Antibody side chains at a helical face of an acyl carrier protein

This site sets greasy helical side chains beside amides, acids and exposed backbone, so a binder has to cover hydrocarbon without leaving polar groups buried and unpaired. The target is an acyl carrier protein from Acidobacteriota, and the binder is an antibody Fv. The structures and binding outcomes described here all come from computation, not measurement.

Target sequence: MSESVSPEVLTRVLRTLAETQKLPFEQVTPEATFEQLNIDSLDGINILFALENEFDINIPDESARLVRNVRQLAEGVQKLINEKPAPAA

Starting binder: VH: EVQLVESGGGVVQPGGSLRLSCAASGFTISNYRMHWVRQAPGKGLEWVSVINSFGGISYYADSVKGRFSISRDDSKNSLYLQMNSLRTEDTALYYCAKLPYYFTLGFGSISDNEDVWGQGTTVTVSS VL: QSVLTQPPSASGTPGQRVTISCSGSSSNIGRNDVNWYQQLPGTAPKLLIYSSTNRPSGVPDRFSGSKSGTSASLAISGLQSEDEADYYCAARLNGGRWVFGGGTKLTVL

Folding the sequences together gives this model.
């Protein structure tokens, strides 16, 4: 079972992808593959960097190569958010 | 021939402004993020700024954030750097560059395996 | 320290093997691939190694790169006088940003 993704994170991932690719928001579903959305390799880099900016995370190059659809992308983002250091108490 | 040519450098007093231009030929910049990199005399390379090929999203080194503004005009195949509130430490040779990236989502490596650099344009900030 | 650390200088004689180290952190080299650039005197930098270990077309196979943990290394075997140059490592940061190492001046005897 992959990382559980919060509805907030999932929505922000979907919106970021739709905005970056200038796609109608309703077309971007969690089960959509990058091929189904006609996202090429240069588009993939743009999406990756837009997500890093949106969430203030660093997506490892190796991990990015393994993601196949929007849900897996959102799960990866959630995992990286969960791995951030907690604020000092 | 793939080429980047910078222009607009010069001598300016601290607090002044300059606008650098970079004209590309032999390829179109529209699909690529474009960079400015600078090198102070006798010093190393310092990344300055990038502008993405989408949404006008740009990023800056902390040393120039708030003072410099990168922009692109894909119809003119050109990149720009507006430099305001210049300081003596901004004195450098400014390169325009396409820097390669060898990763992407859901695909193997990208076959963008060449960098492109201009020859640079000199900015001197002195009183 | 948030930048990539390189030795400021290195030297060797023709035919020797020289290595140049690049020390980073988990936020750069630890997560992302490393490029190496060669800068000959008076010229723009030129890509020497990409994706930590690969050579662009036209770069001799005596140049090699490696990466382990948060560090990277450039090795030059069969050192030649024309290898005298400045060498920079570079790693991407989030959002498509880059950071360069401080550079290493390589002197050939």
């Amino acid at each position: 079972m992959s990382e559980s993704v919060s509805p907030e994170v999932l929505t922000r991932v979907l919106r970021t992808l739709a905005e970056t690719q200038k796609l109608p928001f309703e077309q971007v579903t969690p089960e959509a593959t990058f091929e189904q959305l006609n996202i090429d390799s240069l588009d993939g880099i743009n999406i990756l960097f837009a997500l890093e900016n949106e969430f203030d995370i660093n997506i490892p190059d190796e991990s990015a190569r393994l993601v196949r659809n929007v849900r897996q992308l959102a799960e990866g983002v959630q995992k990286l958010i969960n791995e951030k250091p907690a604020p000092a108490a | 021939e793939v080429q980047l040519v910078e222009s607009g450098g010069g001598v300016v007093q601290p607090g002044g402004s300059l606008r650098l231009s970079c004209a590309a030929s032999g390829f179109t910049i529209s699909n690529y993020r474009m960079h400015w990199v600078r090198q102070a005399p006798g010093k190393g390379l310092e990344w300055v700024s990038v502008i993405n090929s989408f949404g006008g999203i740009s990023y800056y080194a902390d040393s120039v954030k708030g003072r410099f503004s990168i922009s692109r005009d894909d119809s003119k195949n050109s990149l720009y750097l507006q430099m305001n509130s210049l300081r003596t430490e901004d004195t450098a040779l400014y390169y325009c560059a396409k820097l390669p990236y060898y990763f992407t989502l859901g695909f193997g490596s990208i076959s963008d395996n060449e960098d492109v650099w201009g020859q640079g344009t000199t900015v001197t900030v002195s009183s | 320290q948030s930048v990539l650390t390189q030795p400021p200088s290195a030297s060797g004689t023709p035919g020797q093997r020289v290595t140049i180290s690049c020390s980073g952190s988990s936020s750069n080299i630890g997560r992302n691939d490393v490029n190496w650039y060669q800068q000959l005197p008076g010229t723009a930098p030129k890509l020497l190694i990409y994706s930590s270990t690969n050579r662009p077309s036209g770069v001799p196979d005596r140049f090699s790169g490696s990466k382990s943990g948060t560090s990277a290394s450039l090795a030059i075997s069969g050192l030649q006088s024309e290898d005298e140059a400045d060498y920079y490592c570079a790693a991407r940061l989030n959002g498509g940003r880059w950071v360069f190492g401080g550079g290493t001046k390589l002197t050939v005897l």

Binder residues carry H: for the heavy chain or L: for the light chain, numbered sequentially along each, and target residues have no prefix. Each variant is built on and compared with the template, the best design so far.

Putting L:Asn32Tyr into CDR-L1 makes predicted affinity fall sharply. The asparagine lies against Asp61 and hydrogen bonds to its backbone. The variant cannot be placed reliably, so its contacts are unknown, but the long phenol side chain may be too much for this spot beside the target loop. The template stays.

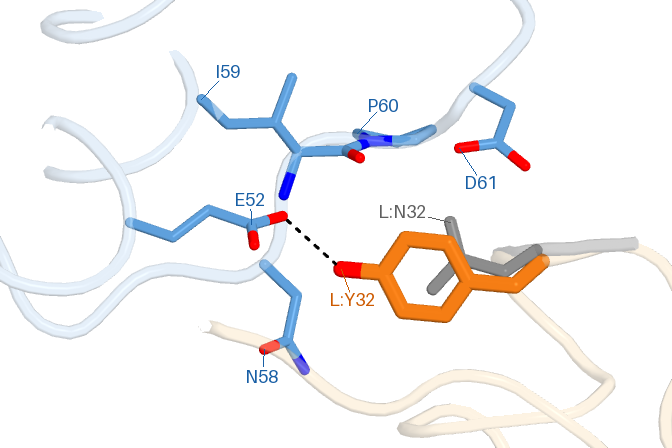
L:Asn32Tyr near Asn58, Pro60 and Asp61, with the old side chain gray, the new one orange and target residues blue. Only one of the repeated predictions is pictured each time, with dashes for its possible hydrogen bonds; the description keeps to bonds found in a majority of the models.

Judged against the template, the L:Arg92Trp variant has a far looser predicted hold. This CDR-L3 arginine rests on Phe49, forms salt bridges with Glu52 and Asp61, and hydrogen bonds to the Ile59 backbone. No dependable pose emerges for tryptophan. It could cover hydrocarbon but cannot balance the acids, a likely reason for the loss.

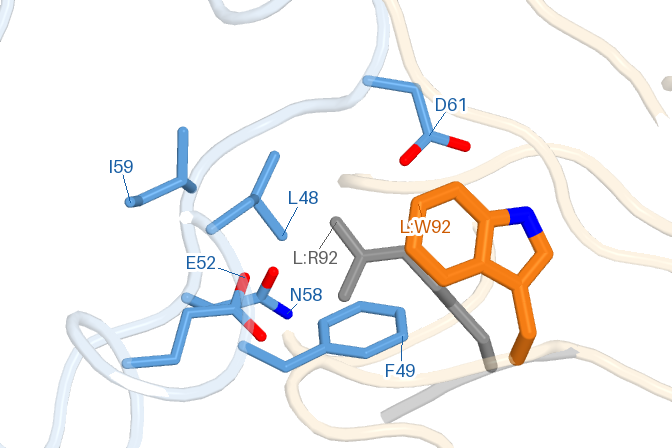
L:Arg92Trp, laid onto the earlier pose, near Phe49, Glu52, Ile59 and Asp61.

On this prediction, H:Phe54Ile in CDR-H2 would make binding weaker. The phenylalanine touches Thr20 and Asn46, while the variant's position is uncertain. Isoleucine is also hydrophobic, but a shorter, branched side chain probably covers this helical surface less well than a flat ring.

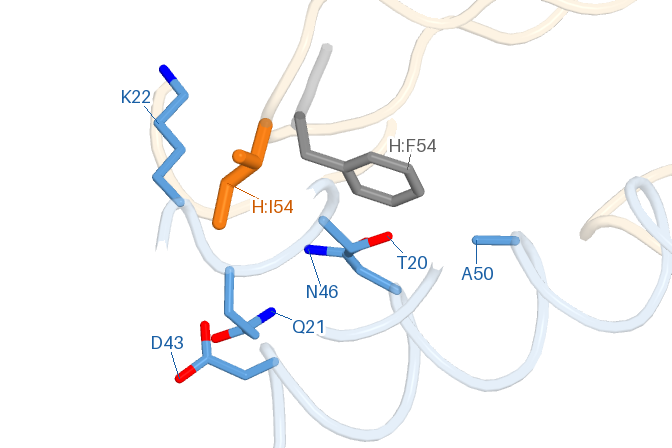
H:Phe54Ile near Thr20, Asn46 and Ala50.

Together, H:Phe103Tyr, L:Arg92Met and L:Gly96Pro amount to a large predicted setback. In the template, H:Phe103 of CDR-H3 lies against Leu48, Phe49, Asp61 and Arg65, and L:Gly96 of CDR-L3 only grazes Phe49 and Glu52. The variant has no trustworthy pose, and the mutations cannot be separated. Methionine, like tryptophan, removes the charge at L:92, which may contribute.

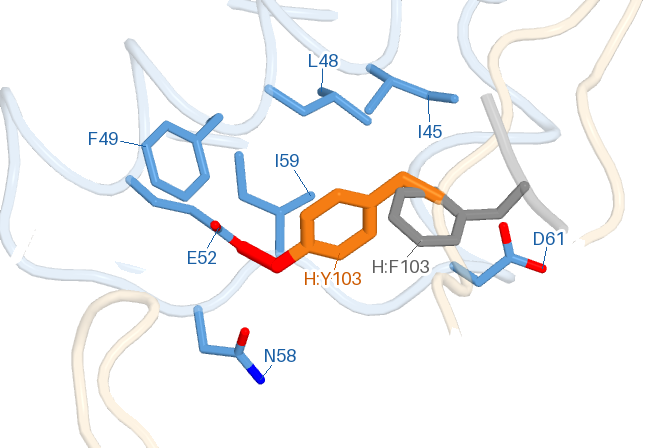
H:Phe103Tyr near Leu48, Phe49 and Asp61.

With H:Gly106Glu in CDR-H3, computed affinity falls. The glycine makes backbone-to-backbone hydrogen bonds with Ala64 and Val67, where a target helix gives way to a loop. The new arrangement is unresolved, but such a close approach may leave little room for a side chain.

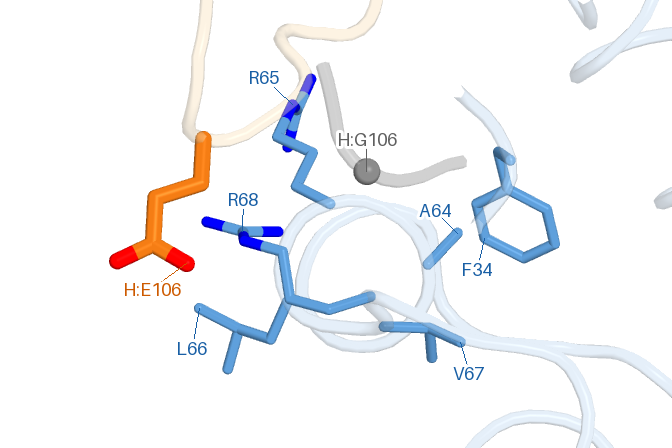
H:Gly106Glu, superimposed on the earlier pose, near Ala64, Val67 and Arg68.

Relative to the template, H:Phe103Asp gives a much looser modelled grip. The ring that meets Leu48 and Phe49 becomes a small carboxylate, and no settled pose results. Lost hydrophobic cover and a negative charge near Asp61 plausibly outweigh any attraction to Arg65.

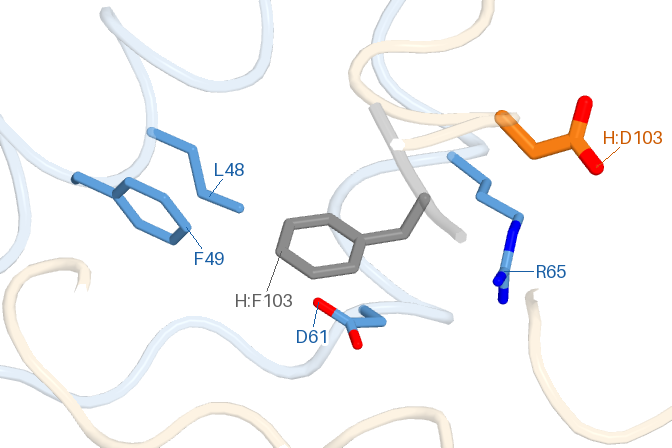
H:Phe103Asp near Leu48, Phe49, Asp61 and Arg65.

Combining H:Tyr102Lys, L:Asn32Tyr and L:Gly95Pro would, on this prediction, make binding far weaker. In the template, the backbone of H:Tyr102 in CDR-H3 hydrogen bonds to Arg65, and that of L:Gly95 in CDR-L3 to Glu52. Proline lacks an amide hydrogen to donate, and lysine brings like charge toward Arg65. However, the pose is uncertain and L:Asn32Tyr alone already fares very poorly, so neither can be blamed separately.

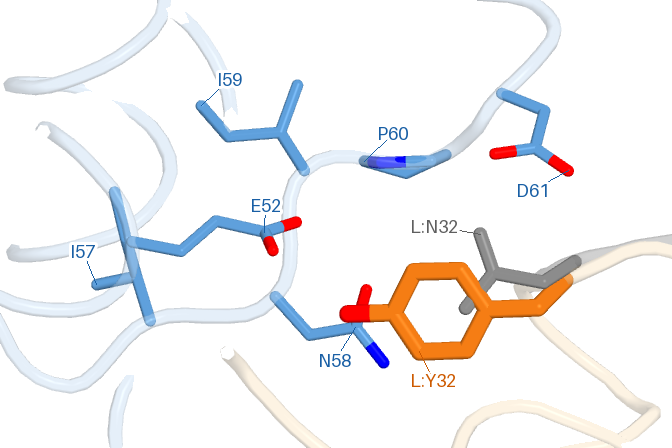
L:Asn32Tyr, overlaid on the earlier pose, near Asn58, Pro60 and Asp61.

H:Phe107Met in CDR-H3 comes out as a neutral change in predicted binding. Phenylalanine touches Asp40 and Ser41, and methionine retains only Ser41. A flexible nonpolar chain seems to serve about as well as a ring here. The template keeps phenylalanine.

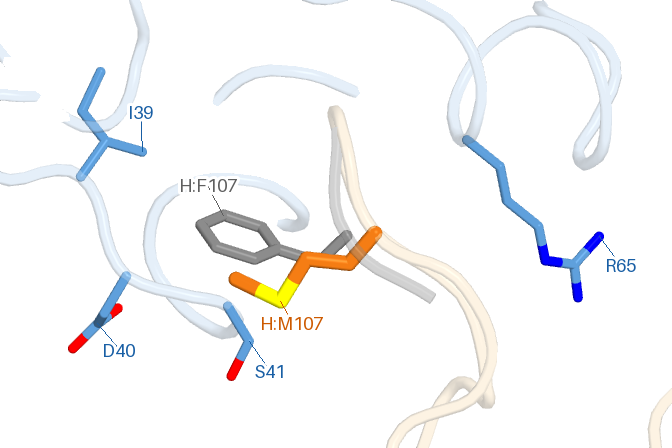
H:Phe107Met near Asp40 and Ser41.

When H:Gly106Gln enters the binder, expected affinity drops. The variant cannot be positioned with confidence, leaving the fate of the backbone bonds to Ala64 and Val67 unknown. Since neutral glutamine loses as glutamate does, crowding or a need for glycine's backbone freedom is a likelier cause than charge.

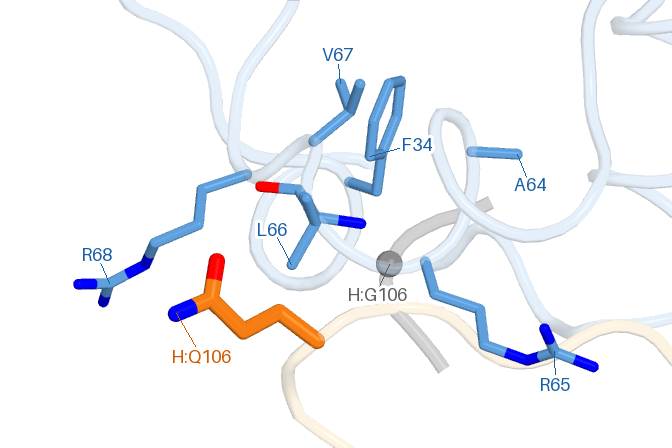
H:Gly106Gln near Ala64, Val67 and Arg68.

Compared with the template, the L:Ser51Lys variant is predicted to hold more loosely. This CDR-L2 serine just brushes Arg65. A long cation beside that arginine could be repelled, although without a reliable pose this remains a guess.

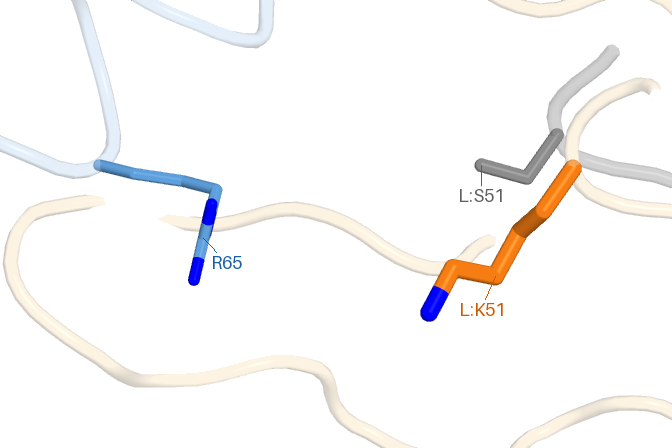
L:Ser51Lys near Arg65.

By this calculation, H:Tyr101Asp, H:Gly106Lys and H:Phe107Leu together would weaken binding greatly. All lie in CDR-H3, and the variant's contacts are undetermined. Aspartate replaces a ring that covers Ile45 and Phe49, lysine adds bulk at the glycine next to Ala64 and Val67, and leucine alters the residue beside Asp40 and Ser41. The first two look the likelier causes, but none is isolated.

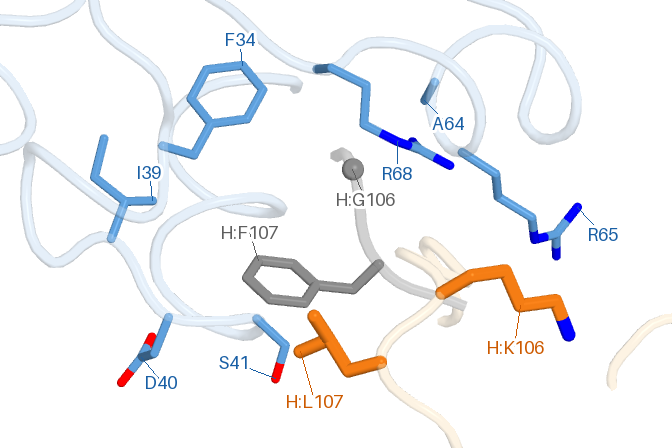
H:Phe107Leu and H:Gly106Lys, laid onto the earlier pose, near Asp40, Ser41, Ala64 and Arg68.

H:Arg33Phe in CDR-H1 comes out as a predicted improvement. Arginine hydrogen bonds to Asn46 and leans on Phe49, whereas phenylalanine meets Leu42, Ile45 and Phe49. Asn46 also loses its bond to H:Ser53 but gains one to H:Asn52, and H:Tyr59 now reaches Phe49. A nonpolar ring probably suits this greasy helix face better than a charged group, particularly as Asn46 still has a partner. This variant becomes the template.

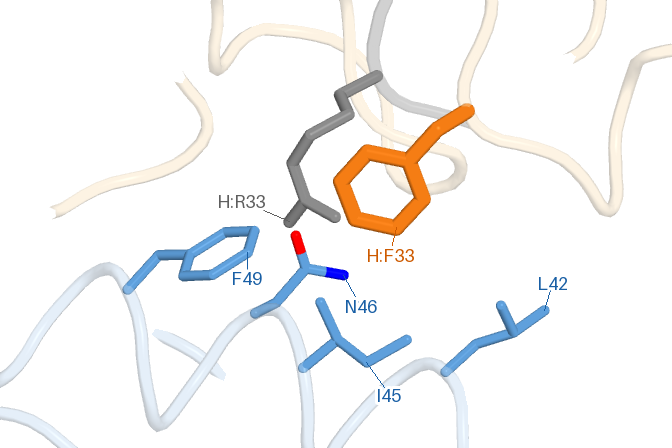
H:Arg33Phe near Leu42, Ile45, Asn46 and Phe49.

Putting H:Phe103Tyr alone into this template lowers predicted affinity. Tyrosine keeps contact with Asp61 and Arg65 but loses Leu48 and Phe49. Elsewhere, H:Phe33 leaves Leu42, H:Asn52 loses its bond to Asn46, and H:Tyr59 shifts from Phe49 toward Asn53. A new hydrogen bond from L:Asn32 to Asp61 does not make up the difference. As with aspartate, polarity seems unwelcome here, and the hydroxyl may draw the ring off the hydrophobic patch. Phenylalanine stays.

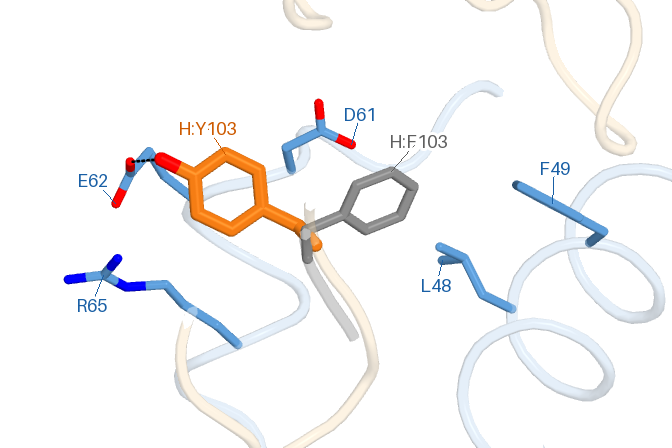
H:Phe103Tyr near Leu48, Phe49, Asp61 and Arg65.

Judged against the template, H:Ile57Leu leaves the computed hold about the same. In CDR-H2, the isoleucine has no consistent target contact at this stage, and leucine only skims Asn46. Exchanging similar side chains at the rim apparently matters little, and the mutation is not kept.

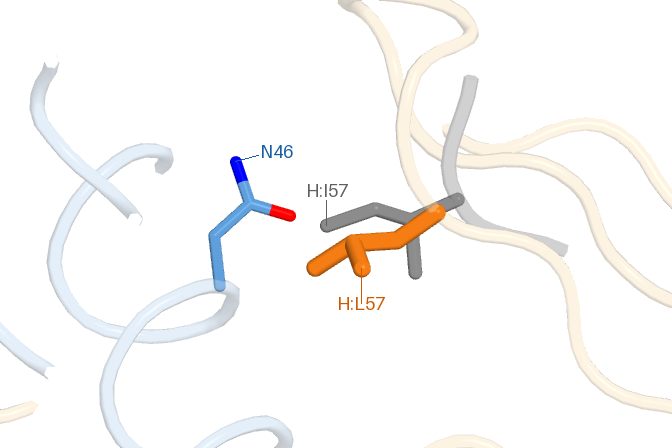
H:Ile57Leu near Asn46.

On this prediction, H:Asn52Ser, L:Arg31Ser and L:Asn32His together would make binding stronger. In CDR-H2, the shorter H:Ser52 gives up the hydrogen bond to Asn46 and hardly reaches it. In CDR-L1, L:Ser31 sheds arginine's contacts with Asn58 and Pro60 but keeps the backbone-to-backbone bond with Asp61. L:His32 lies against Asp61, as asparagine does in the template, and adds hydrogen bonds to both Asn58 and Asp61. L:Asn94 gains a bond to the target's Ile57 backbone, while H:Phe103 loses touch with Arg65.

Histidine is more compact than tyrosine and can both donate and accept through its ring, which may suit this polar loop. The credit belongs to the set, though, and all three mutations enter the template.

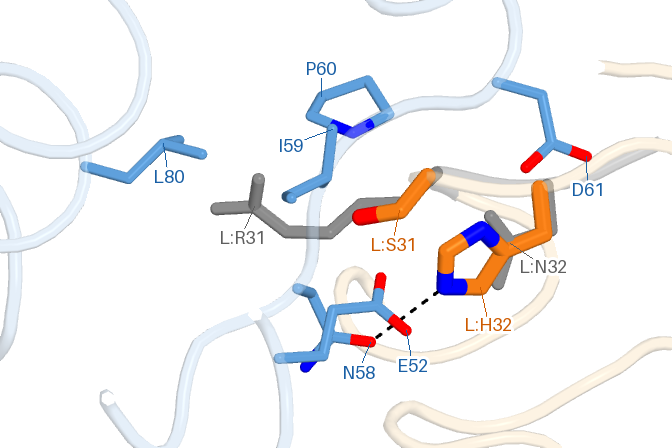
L:Arg31Ser and L:Asn32His near Asn58, Pro60 and Asp61.

The computed verdict on H:Pro100Gly in CDR-H3 is an improvement. Neither residue makes steady contact with the target, so local contacts do not explain it. Elsewhere, H:Tyr32 gains Leu42, H:Ser53 recovers its hydrogen bond to Asn46, and H:Phe54 settles against Asn46, while H:Tyr59 loses Phe49. Releasing proline's backbone constraint may let the heavy-chain loops seat better. The mutation is carried forward.

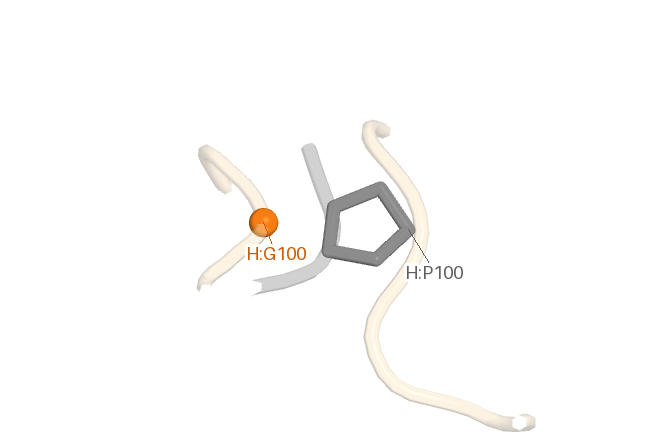
H:Pro100Gly, with no target residue close enough to be drawn.

With H:Phe33Trp, H:Tyr101Phe and L:Gly96Thr in the binder, predicted affinity falls. Tryptophan retains Phe49 and adds a hydrogen bond to Asn46. H:Phe101 covers Ile45 and Phe49 as tyrosine does, and L:Thr96 presses on Phe49, which glycine only grazes. H:Phe103 regains Arg65 and H:Leu105 gains Ala64, while H:Phe54 loses Ala50. These mostly added contacts do not explain the decline. Extra bulk around Phe49 is a possibility, but no single mutation can be faulted, and the template stays.

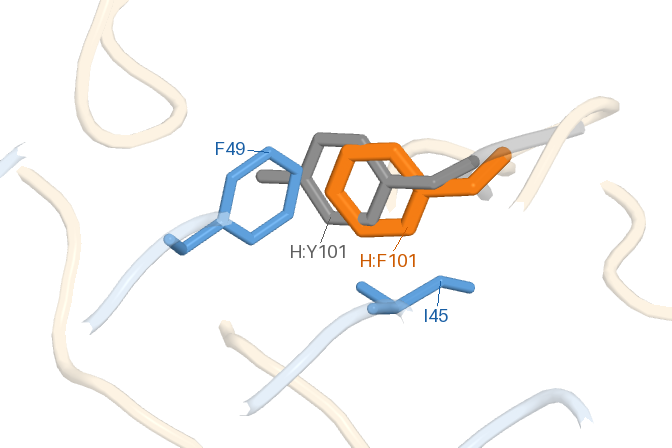
H:Tyr101Phe near Ile45 and Phe49.

Against the template, the H:Tyr102Asn variant's modelled hold is about equally firm. By now the tyrosine has no persistent target contact, and with asparagine the backbone again hydrogen bonds to Arg65. Neither the ring nor that bond appears decisive, and tyrosine is retained.

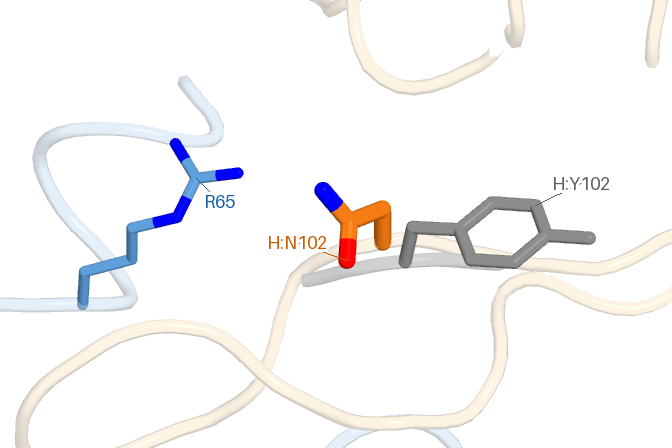
H:Tyr102Asn near Arg65.

The best design overall carries H:Arg33Phe, H:Asn52Ser, H:Pro100Gly, L:Arg31Ser and L:Asn32His. Its predicted binding is far better than that of the start, and its interface is modelled with confidence.

Final binder: VH: EVQLVESGGGVVQPGGSLRLSCAASGFTISNYFMHWVRQAPGKGLEWVSVISSFGGISYYADSVKGRFSISRDDSKNSLYLQMNSLRTEDTALYYCAKLGYYFTLGFGSISDNEDVWGQGTTVTVSS VL: QSVLTQPPSASGTPGQRVTISCSGSSSNIGSHDVNWYQQLPGTAPKLLIYSSTNRPSGVPDRFSGSKSGTSASLAISGLQSEDEADYYCAARLNGGRWVFGGGTKLTVL

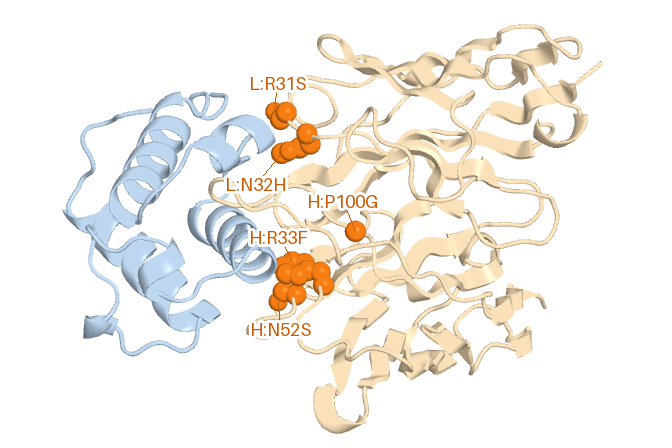
The whole final complex, with the target pale blue, the binder pale orange and side chains that differ from the start as orange spheres.

For this target, the predictions favor nonpolar cover of the helix face around Ile45, Leu48 and Phe49. That means phenylalanine at H:33 and H:103 and an aromatic ring at H:101, with phenylalanine preferred to isoleucine at H:54 beside Asn46 and Ala50. H:Leu105, never varied, nestles among Phe34, Gly44, Ile47, Leu48, Val67 and Leu73. Glycine is favored at H:106 for backbone pairing with Ala64 and Val67, and over proline at H:100, where the effect seems indirect.

Along the polar stretch from Glu52 to Asp61, the predictions favor arginine at L:92 to pair with the acids, and a compact hydrogen-bonding residue at L:32. Histidine does well there in company with serines at L:31 and H:52. H:57, H:102 and H:107 tolerate the single substitutions tried. The changes the predictions disfavor are polar groups at H:103, long side chains at H:106, loss of the charge at L:92, tyrosine at L:32 and lysine at L:51 beside Arg65.